# Designing a minibinder for a PglD N-terminal domain-containing protein

The target is a bacterial PglD N-terminal domain-containing protein.

Target sequence: MDKNLLIVGAGIYAVVAFEIATDMGCFEKIGFVDDTKKSTPNGIDVVGAVKDIGELSTEYGNIVVAIGNPEVRVSLLKRIKQEFSYSIVSLLSPRAYISPSAEIMSGCIVEPMSVIHTGCVISDGGIVSAGAVINHCAHLGEGVHVDCNATVSGYSVVPSGVKVASGTVFGN

Starting binder: QPRYFTSEEAREQGSPYYRAQQEVVREVLREFRERGRSKTKVPVERVEFSDLSREEQEEVGRRYRERMEAQQ

Folding the sequences together gives this model.
């Protein structure tokens, strides 16, 4: 039975992801991989480098990429899907409001106190940061990051890889 | 509970909201190809939003918003 999660990245955002994963309460063991860091800022040793994710798939069945750069994040998610048998999960904070009609694809991270309204679609590798509001029927392209307290207006379609800066509105 | 999908599952099983966007994605790709303006090789029947160029994605956004607002 596989309730083990591997987080790619070991910077501060990986700790954010770790805290969300812990709050979800569905993972028994959480490990980290990183190419340069030996431990997370909160003191958890990495279990390997990115090159080791194939070997680690015997121990971890679930994976998420907690790297801020959208090109790197999405590229890794696509490579993982193509080359390995991991379940690419989304981390959905229990403290976010997510409409029951929203659809959230693989590899997304939805942070506490965010709001995802009716009929939204969040594509692979999306990040919806704390306090962000994705209004009704909006679509986020692959690897989009809606930063803290940003808003995406109803019916808006955010192009892949775009970062909607903190406190701003995409789509008026 | 929110619905969680892989991209493949959404393509096959997605909600009316996902399917409405996908209709626009396919329309835009067809038109850009007819005019020689598309670089993607993905078949229209399998294309996803993320396969489109930035210019194509922006056109999808304009068309989708206009279409959905007109239906209210």
């Amino acid at each position: 039975m596989d309730k083990n999660l591997l987080i790619v990245g070991a910077g501060i955002y990986a700790v954010v992801a770790f805290e969300i994963a812990t709050d979800m309460g569905c993972f028994e063991k959480i490990g980290f991989v990183d190419d340069t860091k030996k431990s997370t800022p909160n003191g958890i040793d990495v279990v390997g480098a990115v090159k080791d994710i194939g070997e680690l798939s015997t121990e971890y069945g679930n994976i998420v990429v907690a790297i801020g750069n959208p090109e790197v994040r999405v590229s890794l998610l696509k490579r993982i899907k193509q080359e390995f048998s991991y379940s690419i999960v989304s981390l959905l904070s229990p403290r976010a409001y997510i409409s029951p009609s929203a659809e959230i694809m693989s590899g997304c991270i939805v942070e506490p106190m965010s709001v995802i309204h009716t009929g939204c679609v969040i594509s692979d590798g999306g990040i919806v940061s704390a306090g962000a509001v994705i209004n009704h029927c909006a679509h986020l392209g692959e690897g989009v990051h809606v930063d803290c307290n940003a808003t995406v207006s109803g019916y808006s379609v955010v192009p892949s890889g775009v970062k909607v800066a903190s406190g701003t509105v995409f789509g008026n | 509970q929110p619905r969680y999908f892989t991209s493949e599952e959404a393509r096959e099983q997605g909600s009316p909201y996902y399917r409405a966007q996908q209709e626009v994605v396919r329309e835009v790709l067809r038109e850009f190809r007819e005019r020689g303006r598309s670089k993607t090789k993905v078949p229209v029947e399998r294309v996803e939003f993320s396969d489109l160029s930035r210019e194509e994605q922006e056109e999808v956004g304009r068309r989708y918003r206009e279409r959905m607002e007109a239906q209210q």

All structures and binding effects here are computed estimates that experiments would need to confirm.

## The binder's N-terminal loop and its helices

Is the predicted effect of R3K+R54A on affinity positive, negative, or null? Strongly negative. In the parent (the best design so far), binder R3 pairs backbones with target I104, while R54 lies against target P159 and hydrogen-bonds to the S160 backbone. Alanine probably cannot reach these partners, but the variant has no reliable pose to confirm this.

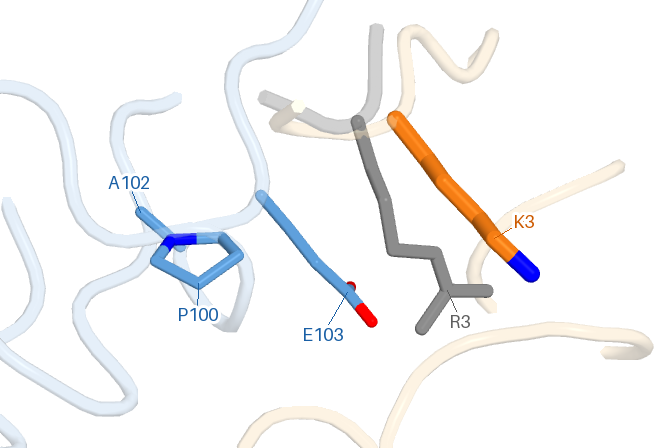
R3K near target P100, A102 and E103, with the old side chain gray, the new one orange and target residues blue. Each close-up shows one of several predicted models, with close polar atoms joined by dashes; the text counts only contacts that most of the models share.

Does the Y4T+R65H variant lose affinity? No, predicted affinity is roughly preserved, and the parent stays. Binder position 4 trades target V89 and S90 for I104, while H65 keeps target Y155 but loses G171. The substitutions may both be mild, or they may cancel.

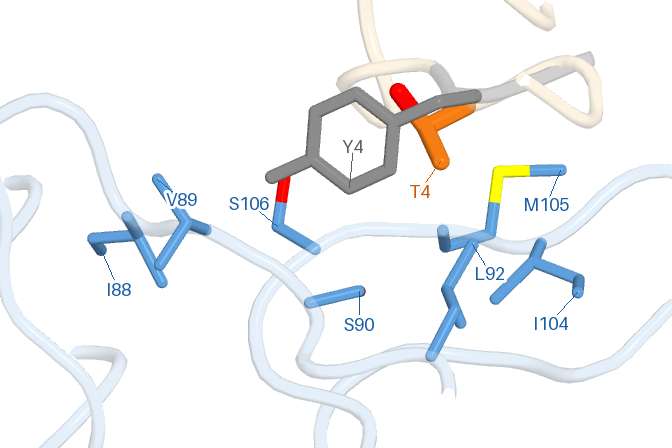
Y4T among target residues including V89, S90 and I104.

Is Y4L+F5R predicted to bind better than the parent, worse, or the same? Better, so it becomes the parent. Binder L4 leaves target V89 and S90 for I104. R5 gives up phenylalanine's contacts with target M105 and S106 but forms a salt bridge with E103, and binder R3 gains a backbone hydrogen bond to target A102. Charge pairing and a better-seated loop may both contribute.

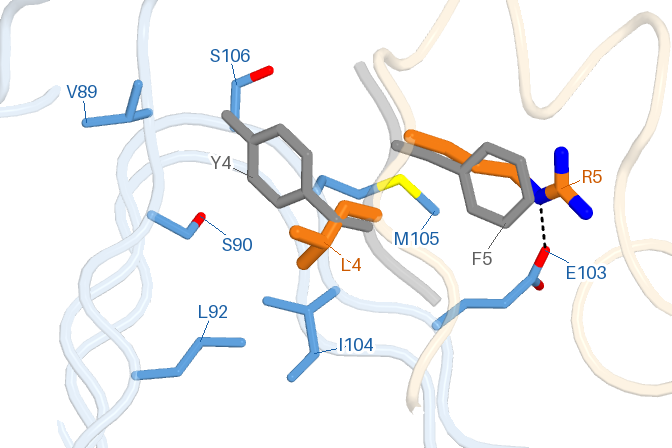
Y4L+F5R with target V89, S90, E103, I104 and M105.

## Around target H139 and Y155

Does Q21G+Y64F have a positive, negative, or null effect on modelled affinity? Negative. Binder Q21 hydrogen-bonds to target H139, which glycine hardly reaches. F64 retains the ring's packing but lacks the hydroxyl that bonds to target H139 and the C137 backbone. These polar contacts plausibly account for the loss.

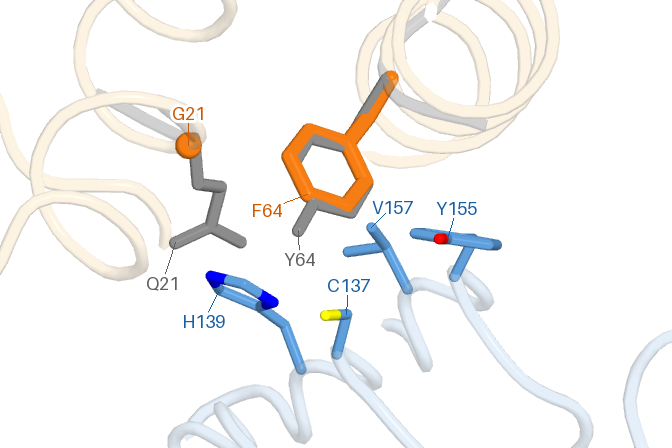
Q21G+Y64F with target C137, H139, Y155 and V157.

Is Q57T+R65W expected to lose affinity? Yes, a great deal. In the parent, binder Q57 hydrogen-bonds to target S160, and R65 rests on target Y155 and G171. Short threonine and bulky tryptophan may be poor replacements for long, flexible side chains, although the variant cannot be placed with confidence.

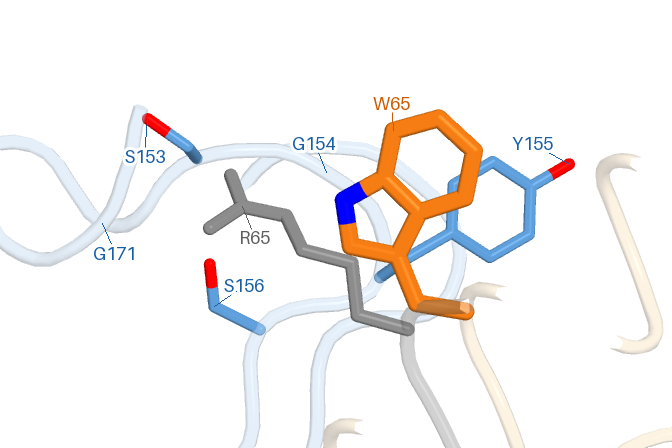
R65W beside target Y155, S156 and G171.

Is S7E+Q21K better, worse, or the same for predicted binding? Better, and both substitutions carry forward. Binder E7 only grazes target M105, while K21 stays against target H139 without glutamine's hydrogen bond. The contacts do not explain the gain.

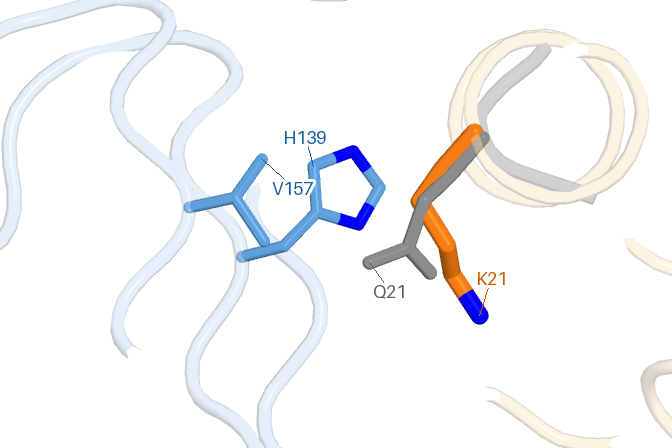
Q21K beside target H139 and V157.

## The target's T118–G119 loop

Is the computed effect of Y17W+E48F on affinity positive, negative, or null? Positive, making this the new parent. Binder W17 keeps target G119 and C137, adds T118, and makes a backbone hydrogen bond to H139. Binder E7 also settles against target M105 and bonds to S123. Position 48 has no lasting target contact before or after, so the larger ring at 17 is the likelier cause, though it is not tested alone.

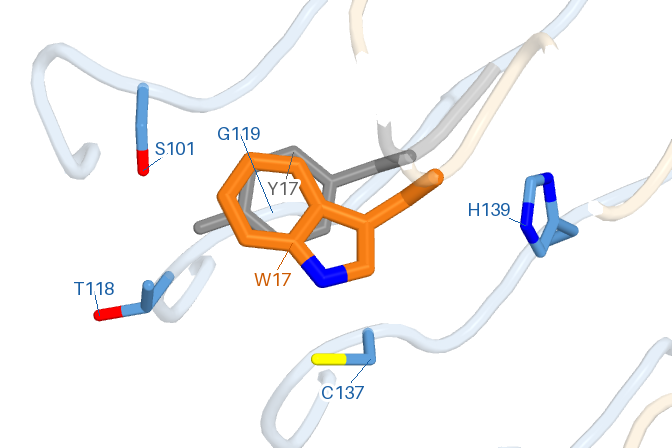
Y17W with target T118, G119, C137 and H139.

Does L4Y+W17Y lose affinity? Yes, predicted affinity falls. Binder Y17 gives up target T118 and H139. Y4 returns to target V89 and S90, and binder R3 loses its backbone bonds to target A102 and I104. Either reversion could be responsible.

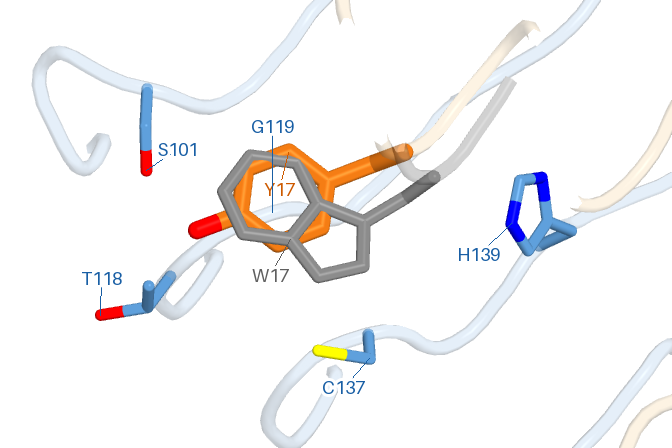
W17Y with target T118, G119, C137 and H139.

## Target E103, M105 and the neighboring surface

Should we expect R5W+S15R to bind better than the parent, worse, or the same? Far worse. The salt bridge to target E103 passes from binder position 5 to 15, and W5 covers target E103 and M105, but binder R3 loses its backbone pairing. A relocated salt bridge apparently cannot make up for a disturbed loop.

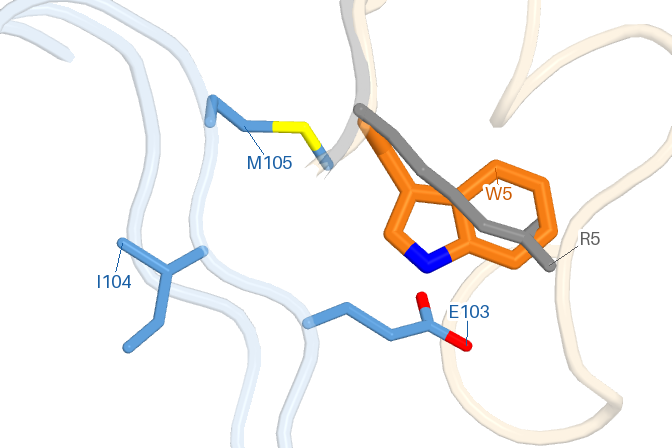
R5W beside target E103, I104 and M105.

Is the effect of R5H+W17L on predicted affinity positive, negative, or null? Strongly negative. Binder H5 hydrogen-bonds to target E103 but forms no salt bridge, as expected of a mostly neutral side chain. The smaller L17 loses target T118 and H139, so both sites may be weakened.

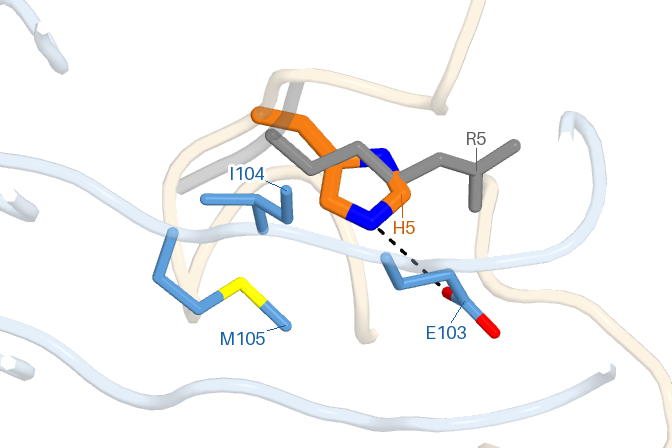
R5H beside target E103, I104 and M105.

Does Y18K+S50L lose modelled affinity? Yes, heavily. The parent's Y18 sits on target M105 and V121, and its S50 touches target E142. Putting charge on a hydrophobic patch and leucine beside an acid looks unfavorable, but no dependable pose is available to check this.

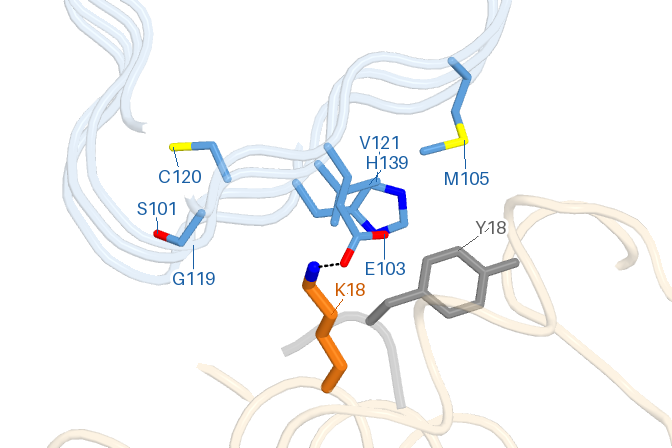
Y18K among target residues including E103, M105 and V121.

Is W17F+K21F a better, worse, or equal binder in the predictions? Worse. Binder F21 keeps target H139 and adds V157, but F17 loses target T118 and the backbone bond to H139. The extra hydrophobic contact seems insufficient to compensate.

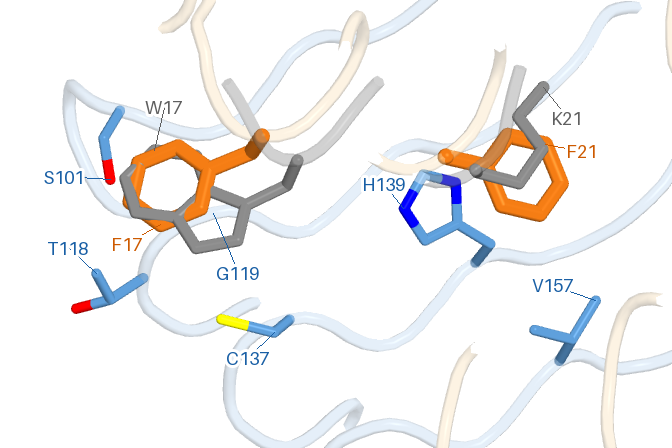
W17F+K21F with target T118, G119, C137, H139 and V157.

Does R5A+G14A raise computed affinity, lower it, or leave it unchanged? It lowers it sharply. Binder A5 keeps the backbone bond to target I104 but loses E103, and the salt bridge from binder E8 to target K81 also disappears. Position 14 hardly meets the target either way, which points toward the missing arginine, although replacing a loop glycine could add strain.

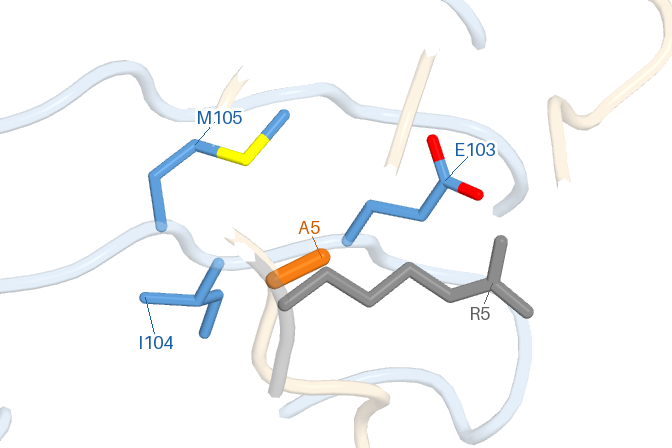
R5A beside target E103, I104 and M105.

## The surface around target Y155 and V157

Is F49R+Y64L predicted to lose affinity? Yes, by a wide margin. The parent's F49 nestles against target G141, V157 and P159, while its Y64 packs against target H139, Y155 and V157 and supplies hydrogen bonds. Removing both rings probably undermines this patch, though the variant's pose is too uncertain to tell.

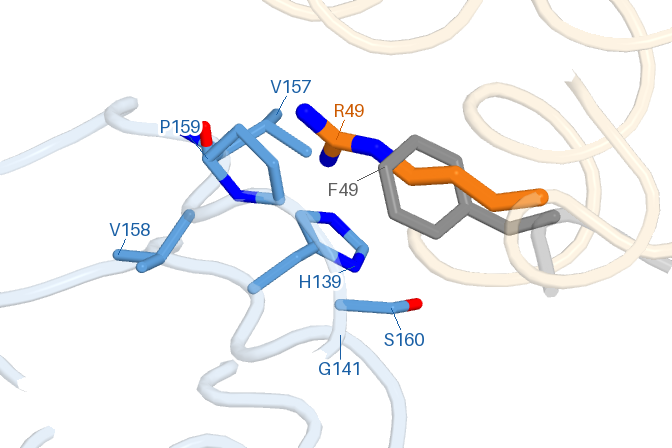
F49R, laid onto the earlier design's pose, near target G141, V157 and P159.

Is modelled binding better, worse, or the same with G14R+R65K? Worse. Binder R14 gains contact with target E103 and M105, but binder R3 loses its backbone pairing. K65 keeps target Y155 and the bond to G171, yet loses the bond to S156 and the packing against G171. The cost could arise at either end of the binder.

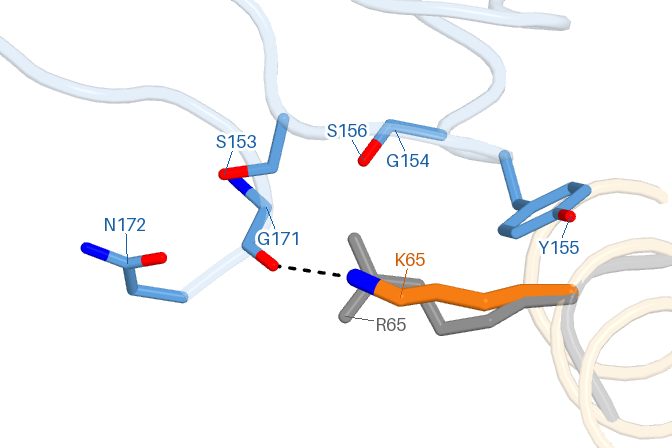
R65K beside target Y155, S156 and G171.

Is the predicted effect of W17Y+K21F on affinity positive, negative, or null? Negative. Binder F21 again adds target V157. This time Y17 retains target T118, though the backbone bond to H139 is lost, as is binder R65's packing against target Y155. Touching T118 is apparently not enough, and F21 may itself carry a cost.

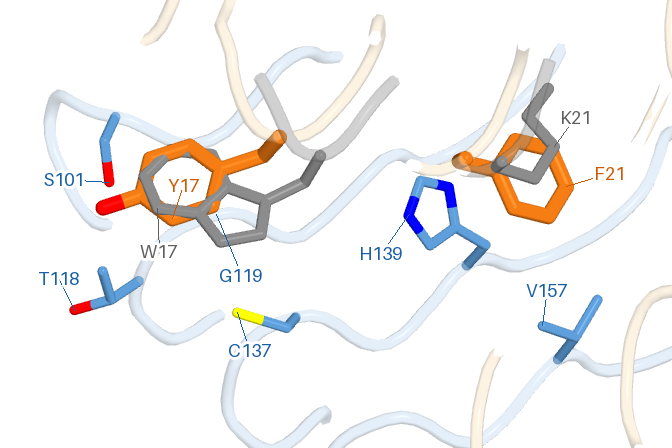
W17Y+K21F with target T118, G119, C137, H139 and V157.

## The whole interface

The best design carries Y4L+F5R+S7E+Y17W+Q21K+E48F. It has a confidently modelled interface and is predicted to bind far better than the start.

Final binder: QPRLRTEEEAREQGSPWYRAKQEVVREVLREFRERGRSKTKVPVERVFFSDLSREEQEEVGRRYRERMEAQQ

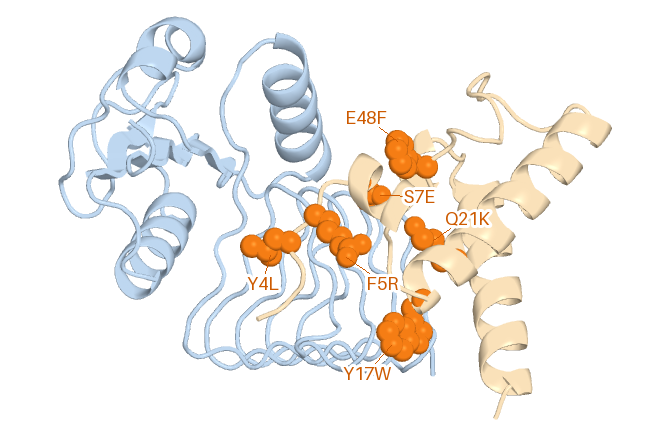
The final complex, with the target pale blue, the binder pale orange and side chains that differ from the start as orange spheres.

Because the substitutions come in pairs, preferences at single positions are inferences. Along target A102 to I104, the predictions favor backbone pairing with the binder's N-terminal loop, with leucine at binder position 4 against I104 and arginine at 5 opposite E103. They favor tryptophan at 17 across target T118, G119 and C137, and a long polar side chain such as lysine at 21 beside target H139. The contributions of binder E7 and F48 remain unclear.

Elsewhere, the predictions favor keeping the binder's aromatic Y18 on target M105 and V121, F49 on V157 and P159, and Y64 with its hydroxyl at H139. Binder R54, Q57 and R65 supply long, hydrogen-bonding side chains for the target loops around S160 and G171. The changes to avoid, on these predictions, are removing the positive charge at 5, shrinking the ring at 17, putting charges in place of the aromatic residues at 18 or 49, and adding contacts at the expense of backbone pairing.